# Reading the interface of a minibinder against a DUF2087 protein

The target is a DUF2087 domain-containing protein from Streptomycetaceae, and the starting design is an 89-residue minibinder.

Target sequence: MSAAPDTLPARTPSSASRTHSVEALFSRGRLVAIPRRPARREQLLTHLADTLFERERAYTESEVNEALRTVHEDCSALRRYLVVAGLMVRTRDGASYRRGR

Starting design: GEEEYFDLDFEPNNLKTVKQAKALGRKIEKAIKGLDSVDNLEDLETMIKIYIVRMEEAEEKGVNMKKHIKKLKKRKKRVEKLAEELEAQ

The two are predicted to dock like this:
Amino acid sequence: MSAAPDTLPARTPSSASRTHSVEALFSRGRLVAIPRRPARREQLLTHLADTLFERERAYTESEVNEALRTVHEDCSALRRYLVVAGLMVRTRDGASYRRGR
Amino acid sequence: GEEEYFDLDFEPNNLKTVKQAKALGRKIEKAIKGLDSVDNLEDLETMIKIYIVRMEEAEEKGVNMKKHIKKLKKRKKRVEKLAEELEAQ
């Protein structure tokens, strides 16, 4: 992964140009809906990865499930989405997960 | 031409009063009449789910949202059916 950008973000969208943020998908820390449109689901999944999982750290499947269960009861579905999106990478035996980017 | 990403311009955390619920209902009805893509209808459905939860939270705090929650649940079903019909074309 390349280093963080050298400049301040110049194009942070205003809240008026977006009718909802990722935080709007949550109520009392629990995810209310998983968007069906792939781009919006990717936005949610990126937020979850950045919020719940540190880069350069390995997690067991149980640790991943436990973290995901704090926001959604169907943690297995979210885990699969994270792996399919490449945000988490698992070994073939499922013993280890880590951030993919 | 090009299809723009649909967003209903109504912040969910602002949904706290009956007046806001009525305004939201009008925006949703207008959106239903104007949307013609499965992707945008599915985005609207997701937004309606969020708004229902916010109305339920307001009702817990004493705001009478029962009629408006019922209306949103019906609109969600209309959006689901419309998306299914559009996809079948």
């Amino acid at each position: 992964m390349s280093a963080a950008p050298d400049t301040l973000p110049a194009r942070t969208p205003s809240s008026a140009s977006r009718t909802h943020s990722v935080e709007a998908l949550f109520s009392r820390g629990r995810l209310v809906a998983i968007p069906r449109r792939p781009a919006r689901r990717e936005q949610l999944l990126t937020h979850l990865a950045d919020t719940l999982f540190e880069r350069e750290r390995a997690y067991t499947e149980s640790e991943v499930n436990e973290a995901l269960r704090t926001v959604h009861e169907d943690c297995s579905a979210l885990r699969r989405y994270l792996v399919v999106a490449g945000l988490m990478v698992r070994t073939r035996d499922g013993a280890s997960y880590r951030r993919g980017r | 031409g090009e299809e723009e990403y649909f967003d209903l311009d109504f912040e969910p955390n602002n949904l706290k009063t009956v007046k806001q619920a009525k305004a939201l209902g009008r925006k949703i009805e207008k959106a239903i009449k104007g949307l013609d893509s499965v992707d945008n209808l599915e985005d609207l459905e997701t937004m309606i789910k969020i708004y229902i939860v916010r109305m339920e939270e307001a009702e817990e705090k004493g705001v009478n949202m029962k009629k408006h929650i019922k209306k949103l649940k019906k609109r969600k079903k209309r959006v689901e059916k419309l998306a299914e019909e559009l996809e079948a074309q």

All structures and outcomes here are computed, and none has been checked by experiment.

The binder lays its second helix across a run of target loops. At one end, binder Asp39, Asn40 and Asp43 gather around target Arg37, with binder Glu42 against target Arg36. In the middle, binder Met47, Lys49, Ile50 and Val53 meet target His20, Ala33, Leu25 and Val32, respectively. At the far end, binder Arg54, Glu57 and Glu60 make polar contacts with the target stretch from Phe26 to Arg28. The binder's N-terminal loop also reaches in through Tyr5 and Asp7.

Each mutant is made from the best design so far, the baseline, and compared with it.

## 1. E45Q/R54P

Both mutations lie in helix 2, where binder Glu45 grazes target Arg36 and binder Arg54 hydrogen-bonds to the backbone of target Phe26. Predicted affinity decreases, and the mutant has no reliable pose. Proline is the likelier culprit, since it cannot replace that hydrogen bond and tends to break a helix, but it is not tested alone.

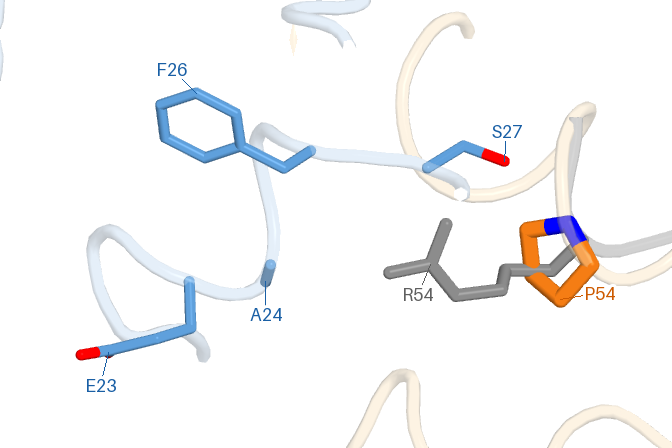
R54P, overlaid on the baseline pose near target Ala24, Phe26 and Ser27, with the old side chain in gray, the new one in orange and target residues in blue. Here and below, any dashes link polar atoms that lie close in one sampled model; only those that persist from model to model count as bonds in the text.

## 2. D7N/D43E/E57A

In the binder's loop, Asp7 hydrogen-bonds to target Thr19 and His20. On helix 2, Asp43 forms a salt bridge with target Arg37, and Glu57 hydrogen-bonds to target Ser27. The combination decreases predicted affinity and leaves the docking uncertain. It removes two negative charges facing an arginine-rich surface and lengthens a third acidic side chain, any of which could be responsible.

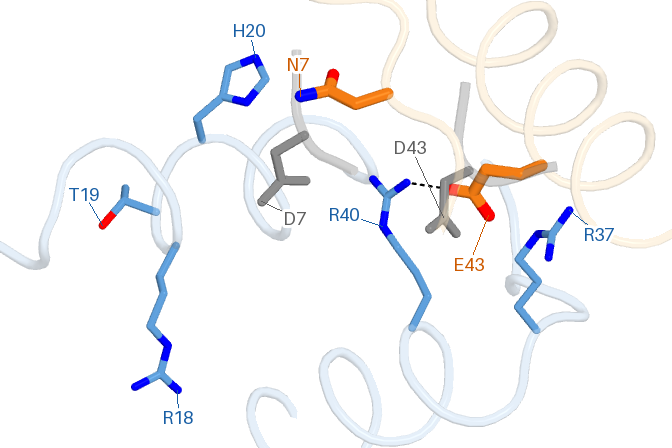
D43E and D7N, with target Arg18, Thr19, His20, Arg37 and Arg40.

## 3. D43L

Binder Asp43 both rests against target Arg37 and pairs with its charge. With leucine in its place, predicted affinity decreases and no dependable complex emerges. Leucine is similarly branched but has no carboxylate, which suggests that the salt bridge matters more than simply filling the space.

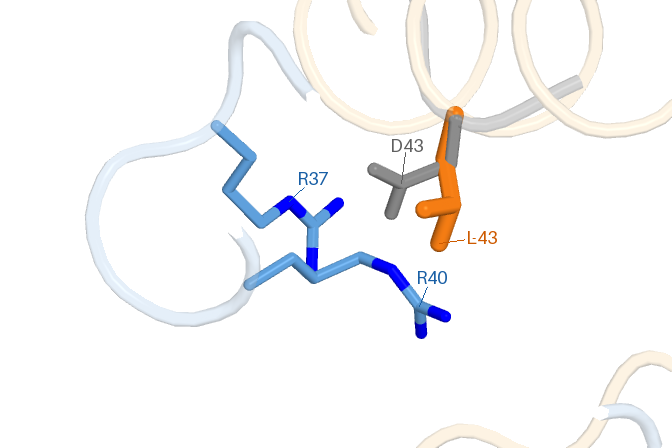
D43L, overlaid on the baseline pose beside target Arg37 and Arg40.

## 4. M47Y

Midway along helix 2, binder Met47 leans on target His20. Predicted affinity decreases with tyrosine, and the binder cannot be placed with confidence. A rigid aromatic ring may be too bulky for a spot that flexible methionine can adapt to.

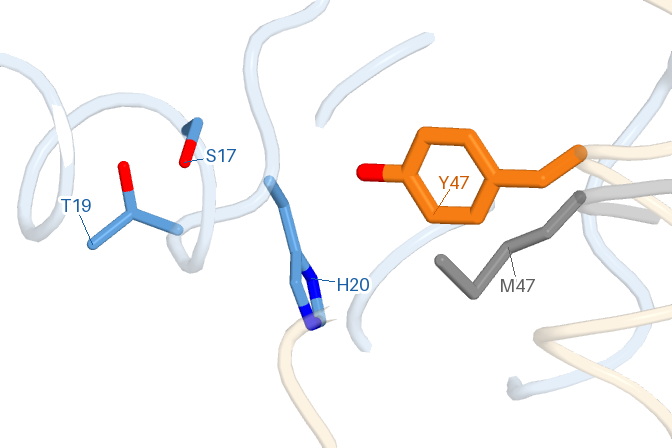
M47Y, with target Ser17, Thr19 and His20.

## 5. E11D/E45Q/E60R

Binder Glu11, in the loop, has no stable partner. On helix 2, Glu45 just brushes target Arg36, and Glu60 forms a salt bridge with target Arg28. Predicted affinity is essentially unchanged, so the starting design remains the baseline.

The new Asp11 lies against target Ser15 and Arg18, Gln45 makes no lasting contact, and Arg60 puts a positive charge near target Arg28. Elsewhere, binder Glu42 gains a salt bridge to target Arg36, while binder Ile50 and Arg54 let go of target Leu25 and Phe26. Gains and losses may cancel, so this does not show that each mutation is harmless.

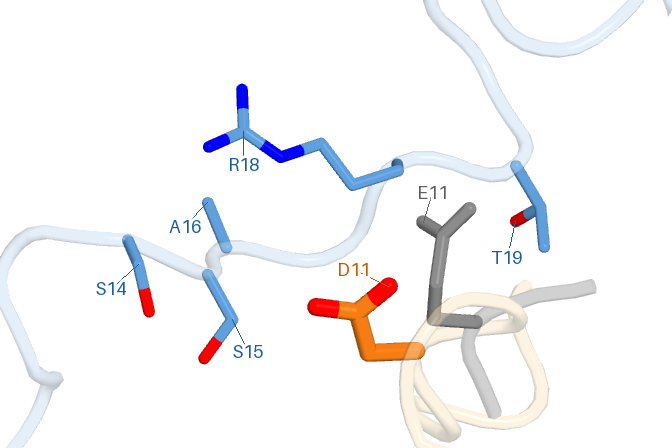
E11D, with target Ser14, Ser15, Ala16, Arg18 and Thr19.

## 6. V53E

Val53 on the binder's helix 2 makes a nonpolar contact with target Val32. Glutamate here decreases predicted affinity, and there is no trustworthy pose to inspect. Pressing a carboxylate against a valine probably strips it of water without offering a partner. Even a basic target has places that do not suit an acid.

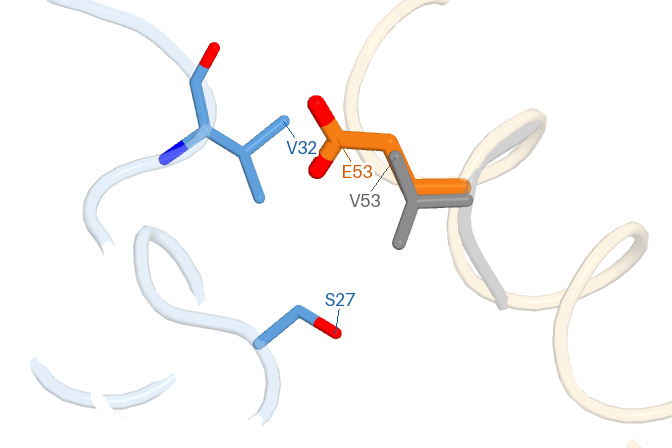
V53E, overlaid on the baseline pose near target Ser27 and Val32.

## 7. D9S

Asp9, in the binder's loop, has only a glancing contact with target Thr19. Predicted affinity decreases, and the mutant's placement is uncertain. So faint a contact does not explain the result, though the aspartate might shape the loop or add to the overall charge attraction.

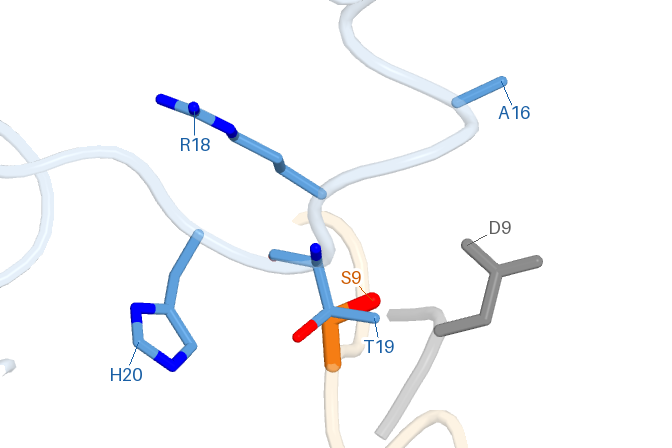
D9S, overlaid on the baseline pose with target Ala16, Arg18, Thr19 and His20.

## 8. E42Y

Near the start of helix 2, binder Glu42 sits against target Arg36. Predicted affinity increases sharply, and this mutant becomes the baseline.

Tyr42 both lies against target Arg36 and hydrogen-bonds to it. In the binder's loop, Glu11 and Pro12 pick up target Ser17 and Thr19, while binder Ile50 loses target Leu25. Tyrosine probably suits this site because it offers arginine a broad aromatic face as well as a hydroxyl. With only one mutation, the credit is clear.

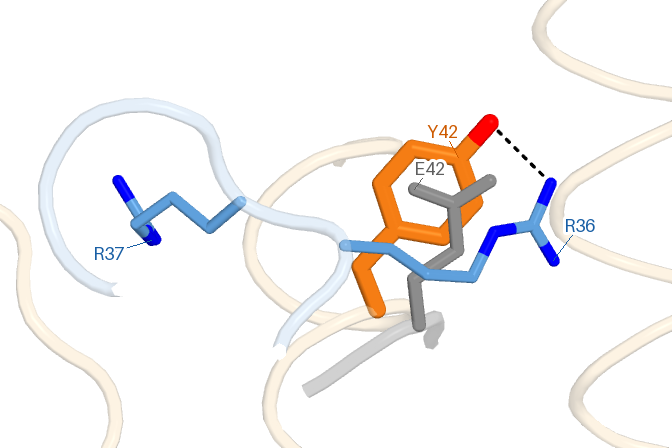
E42Y, with target Arg36 and Arg37.

## 9. D7E/A83I

In the new baseline, binder Asp7 only skims target Arg18, Thr19 and His20, and binder Ala83, on helix 3, has no consistent contact. The pair gives a large increase in predicted affinity, and both mutations are carried forward.

Ile83 reaches target Arg36, while Glu7 stays in light contact with target Ser17 and His20. Binder Glu3 and Glu4 gain a salt bridge and a backbone hydrogen bond, respectively, to target Arg37, though binder Asn40 loses its bond there. Extra nonpolar cover for target Arg36 is a plausible cause, but so is the rearranged loop.

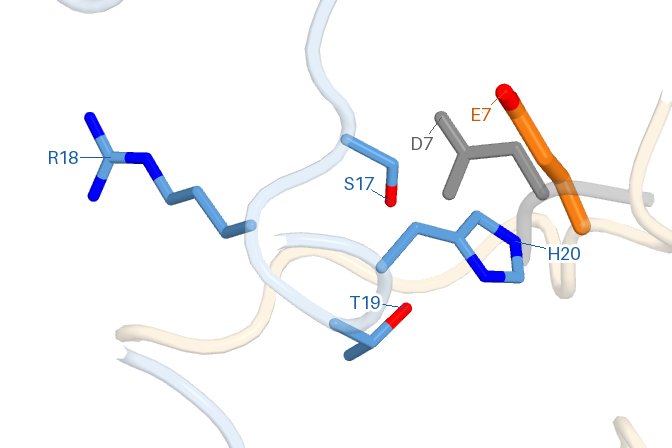
D7E, with target Ser17, Arg18, Thr19 and His20.

## 10. E3Q/I50Y/E60N

Binder Glu3, in the loop, pairs with target Arg37 and touches target Ala39. On helix 2, Ile50 now rests on target Ala24, and Glu60 pairs with target Arg28. Predicted affinity decreases steeply.

The binder shifts, with Tyr50 against target Val32, Gln3 hardly engaged and Asn60 without a regular partner. Two salt bridges are gone, and a larger ring may be displacing the helix, but these effects cannot be separated.

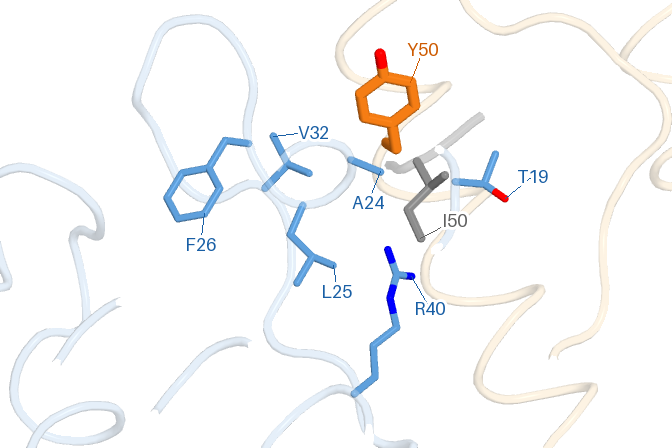
I50Y, with target Ala24, Leu25, Phe26 and Val32 among the surrounding residues.

## 11. Y42A

Binder Tyr42 lies across target Arg36 and Arg37 in this baseline. Trimming it to alanine greatly decreases predicted affinity. Ala42 still touches target Arg36 but no longer reaches Arg37, and new hydrogen bonds to that arginine from binder Asp39 and Asn40 do not compensate. Tyrosine has now outperformed both glutamate and alanine, which supports a role for its large ring.

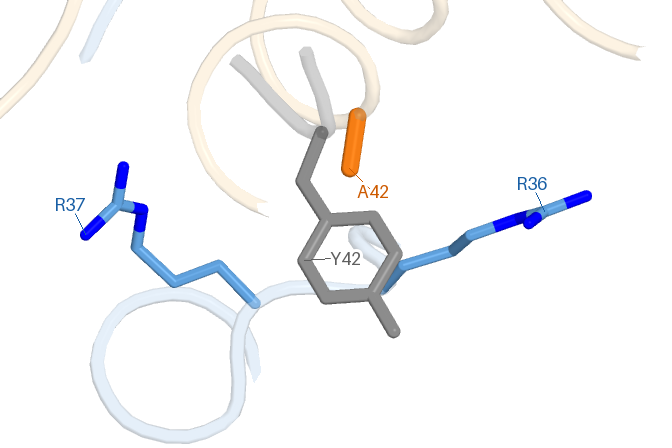
Y42A, with target Arg36 and Arg37.

## 12. L8F/N13W/M47V

In the binder's loop, Leu8 has no persistent contact and Asn13 grazes target Arg18. Met47, on helix 2, now only brushes target Thr19 and His20. Predicted affinity increases, and all three mutations join the baseline.

Trp13 spreads over target Arg18, Thr19 and Ala24, Val47 settles against target Thr19, and Phe8 makes a backbone hydrogen bond to target His20. Binder Asp9 and Phe10 also engage target Ala16 and Ser15, although binder Glu3 and Tyr5 give up some packing. The loop appears better seated along this target helix, but no single mutation can claim the gain.

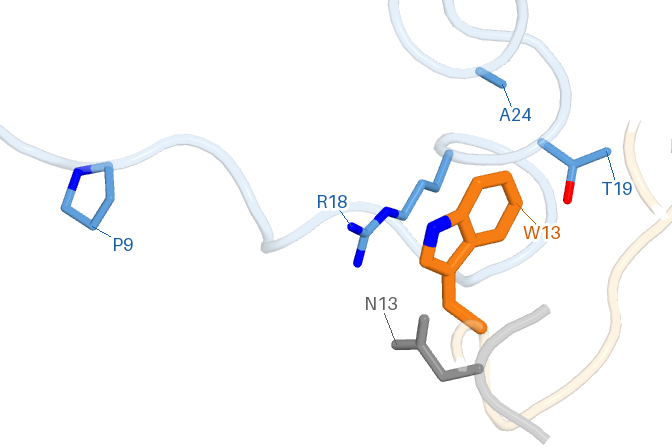
N13W, with target Pro9, Arg18, Thr19 and Ala24.

## 13. D39S/E45W/E60G

All three positions are acidic residues of binder helix 2. Asp39 rests against target Arg37, Glu45 now forms a salt bridge with target Arg36, and Glu60 forms one with target Arg28. The decrease in predicted affinity is large, and no convincing pose remains. Lost charge pairing at both ends of the helix is a reasonable explanation, perhaps compounded by tryptophan's bulk and glycine's low helix propensity.

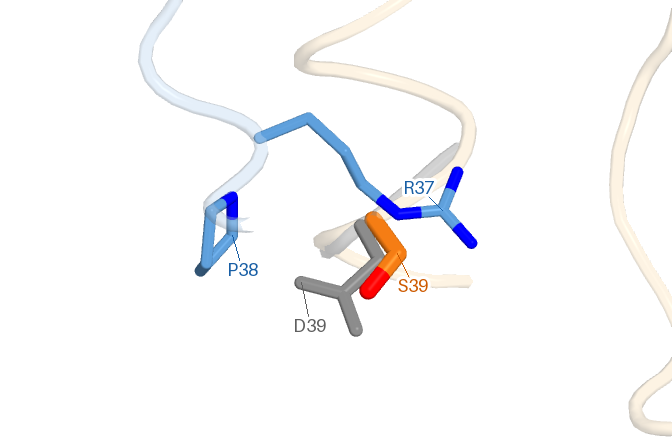
D39S, overlaid on the baseline pose beside target Arg37 and Pro38.

## 14. F10Y/W13D

In the binder's loop, the backbone of Phe10 hydrogen-bonds to target Ser15, and Trp13 covers target Arg18, Thr19 and Ala24. Predicted affinity decreases markedly.

The pose moves, neither new residue holds on to the target, and binder Asp9, Glu11 and Tyr51 lose contacts too. Removing the indole is the more drastic change and may unseat the loop, although the added hydroxyl at position 10 could contribute.

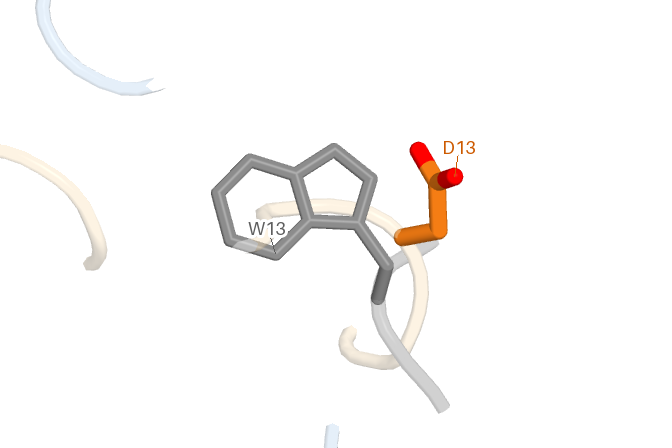
W13D, with the baseline binder overlaid on the mutant's pose and no target residue near enough to draw.

## 15. E45Q

This mutation neutralizes Glu45 on binder helix 2, the salt-bridge partner of target Arg36. Predicted affinity decreases. Gln45 still hydrogen-bonds to that arginine, but the binder shifts and its loop loses contacts with target Ser15, Ala16 and Thr19.

The same mutation is part of mutant 5, where predicted affinity holds level, but that baseline has no such salt bridge to lose. The charge may matter mainly once the pair has formed, or the companion mutations may mask its cost there.

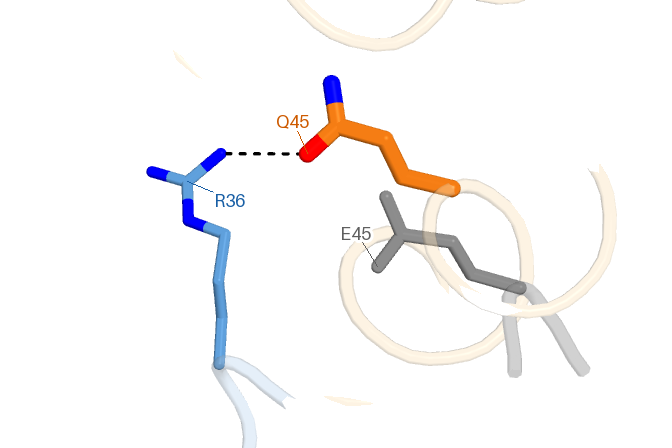
E45Q, with target Arg36.

## 16. Y51F

Tyr51, on binder helix 2, touches target Thr19 and hydrogen-bonds to it. Without the hydroxyl, predicted affinity stays about the same, and the baseline keeps its tyrosine. Phe51 only skims target Thr19, and binder Phe10 loses its backbone bond to target Ser15. These hydrogen bonds seem to add little, perhaps because water can replace them.

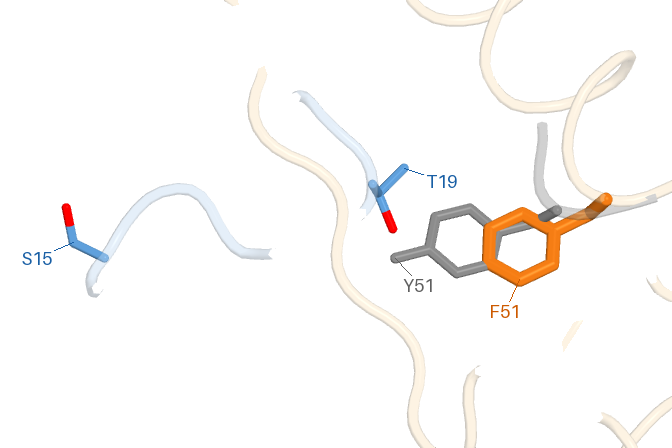
Y51F, with target Ser15 and Thr19.

## The final design and what the target wants

The best design is mutant 12, which carries D7E/L8F/N13W/E42Y/M47V/A83I relative to the start. Its predicted affinity is far higher than the starting design's, and its interface is modelled with confidence.

Final sequence: GEEEYFEFDFEPWNLKTVKQAKALGRKIEKAIKGLDSVDNLYDLETVIKIYIVRMEEAEEKGVNMKKHIKKLKKRKKRVEKLIEELEAQ

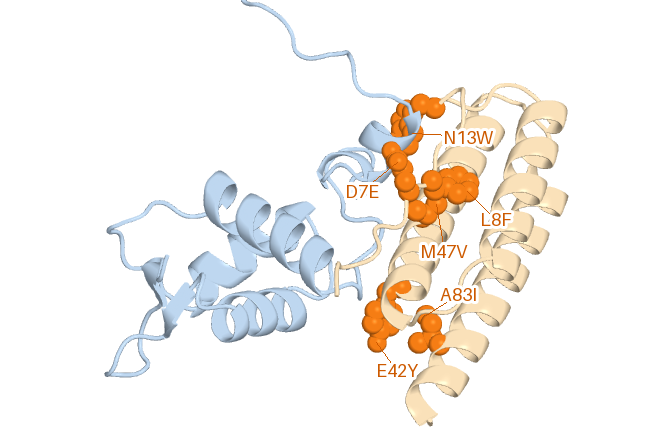
The final complex, with the target in pale blue, the binder in pale orange and the side chains that differ from the start as orange spheres.

Above all, the predictions favor a binder that surrounds target Arg36 and Arg37 with aromatic surface and negative charge. Single mutations support tyrosine at binder position 42, aspartate at 43 and, in the final setting, glutamate at 45. Binder Ile83 may add nonpolar cover, though it is tested only alongside Glu7.

Along the target helix from Ser15 to His20, they favor a close-fitting binder loop with Phe8 and Trp13, and a compact Val47 nearby, all three supported as a group. Binder Asp9 is worth keeping, whereas the hydroxyl of binder Tyr51 looks dispensable. Farther along helix 2, aliphatic residues at 50 and 53 appear to suit target Ala24 and Val32. Binder Glu57 and Glu60 partner target Ser27 and Arg28, though neither is shown to be essential.

The predictions disfavor replacing the acids at binder positions 43 and 45 with neutral residues, shrinking position 42, or placing tyrosine at 47 or glutamate at 53. On the weaker evidence of combined mutations, they also argue against proline within helix 2, tyrosine at 50 and aspartate at 13.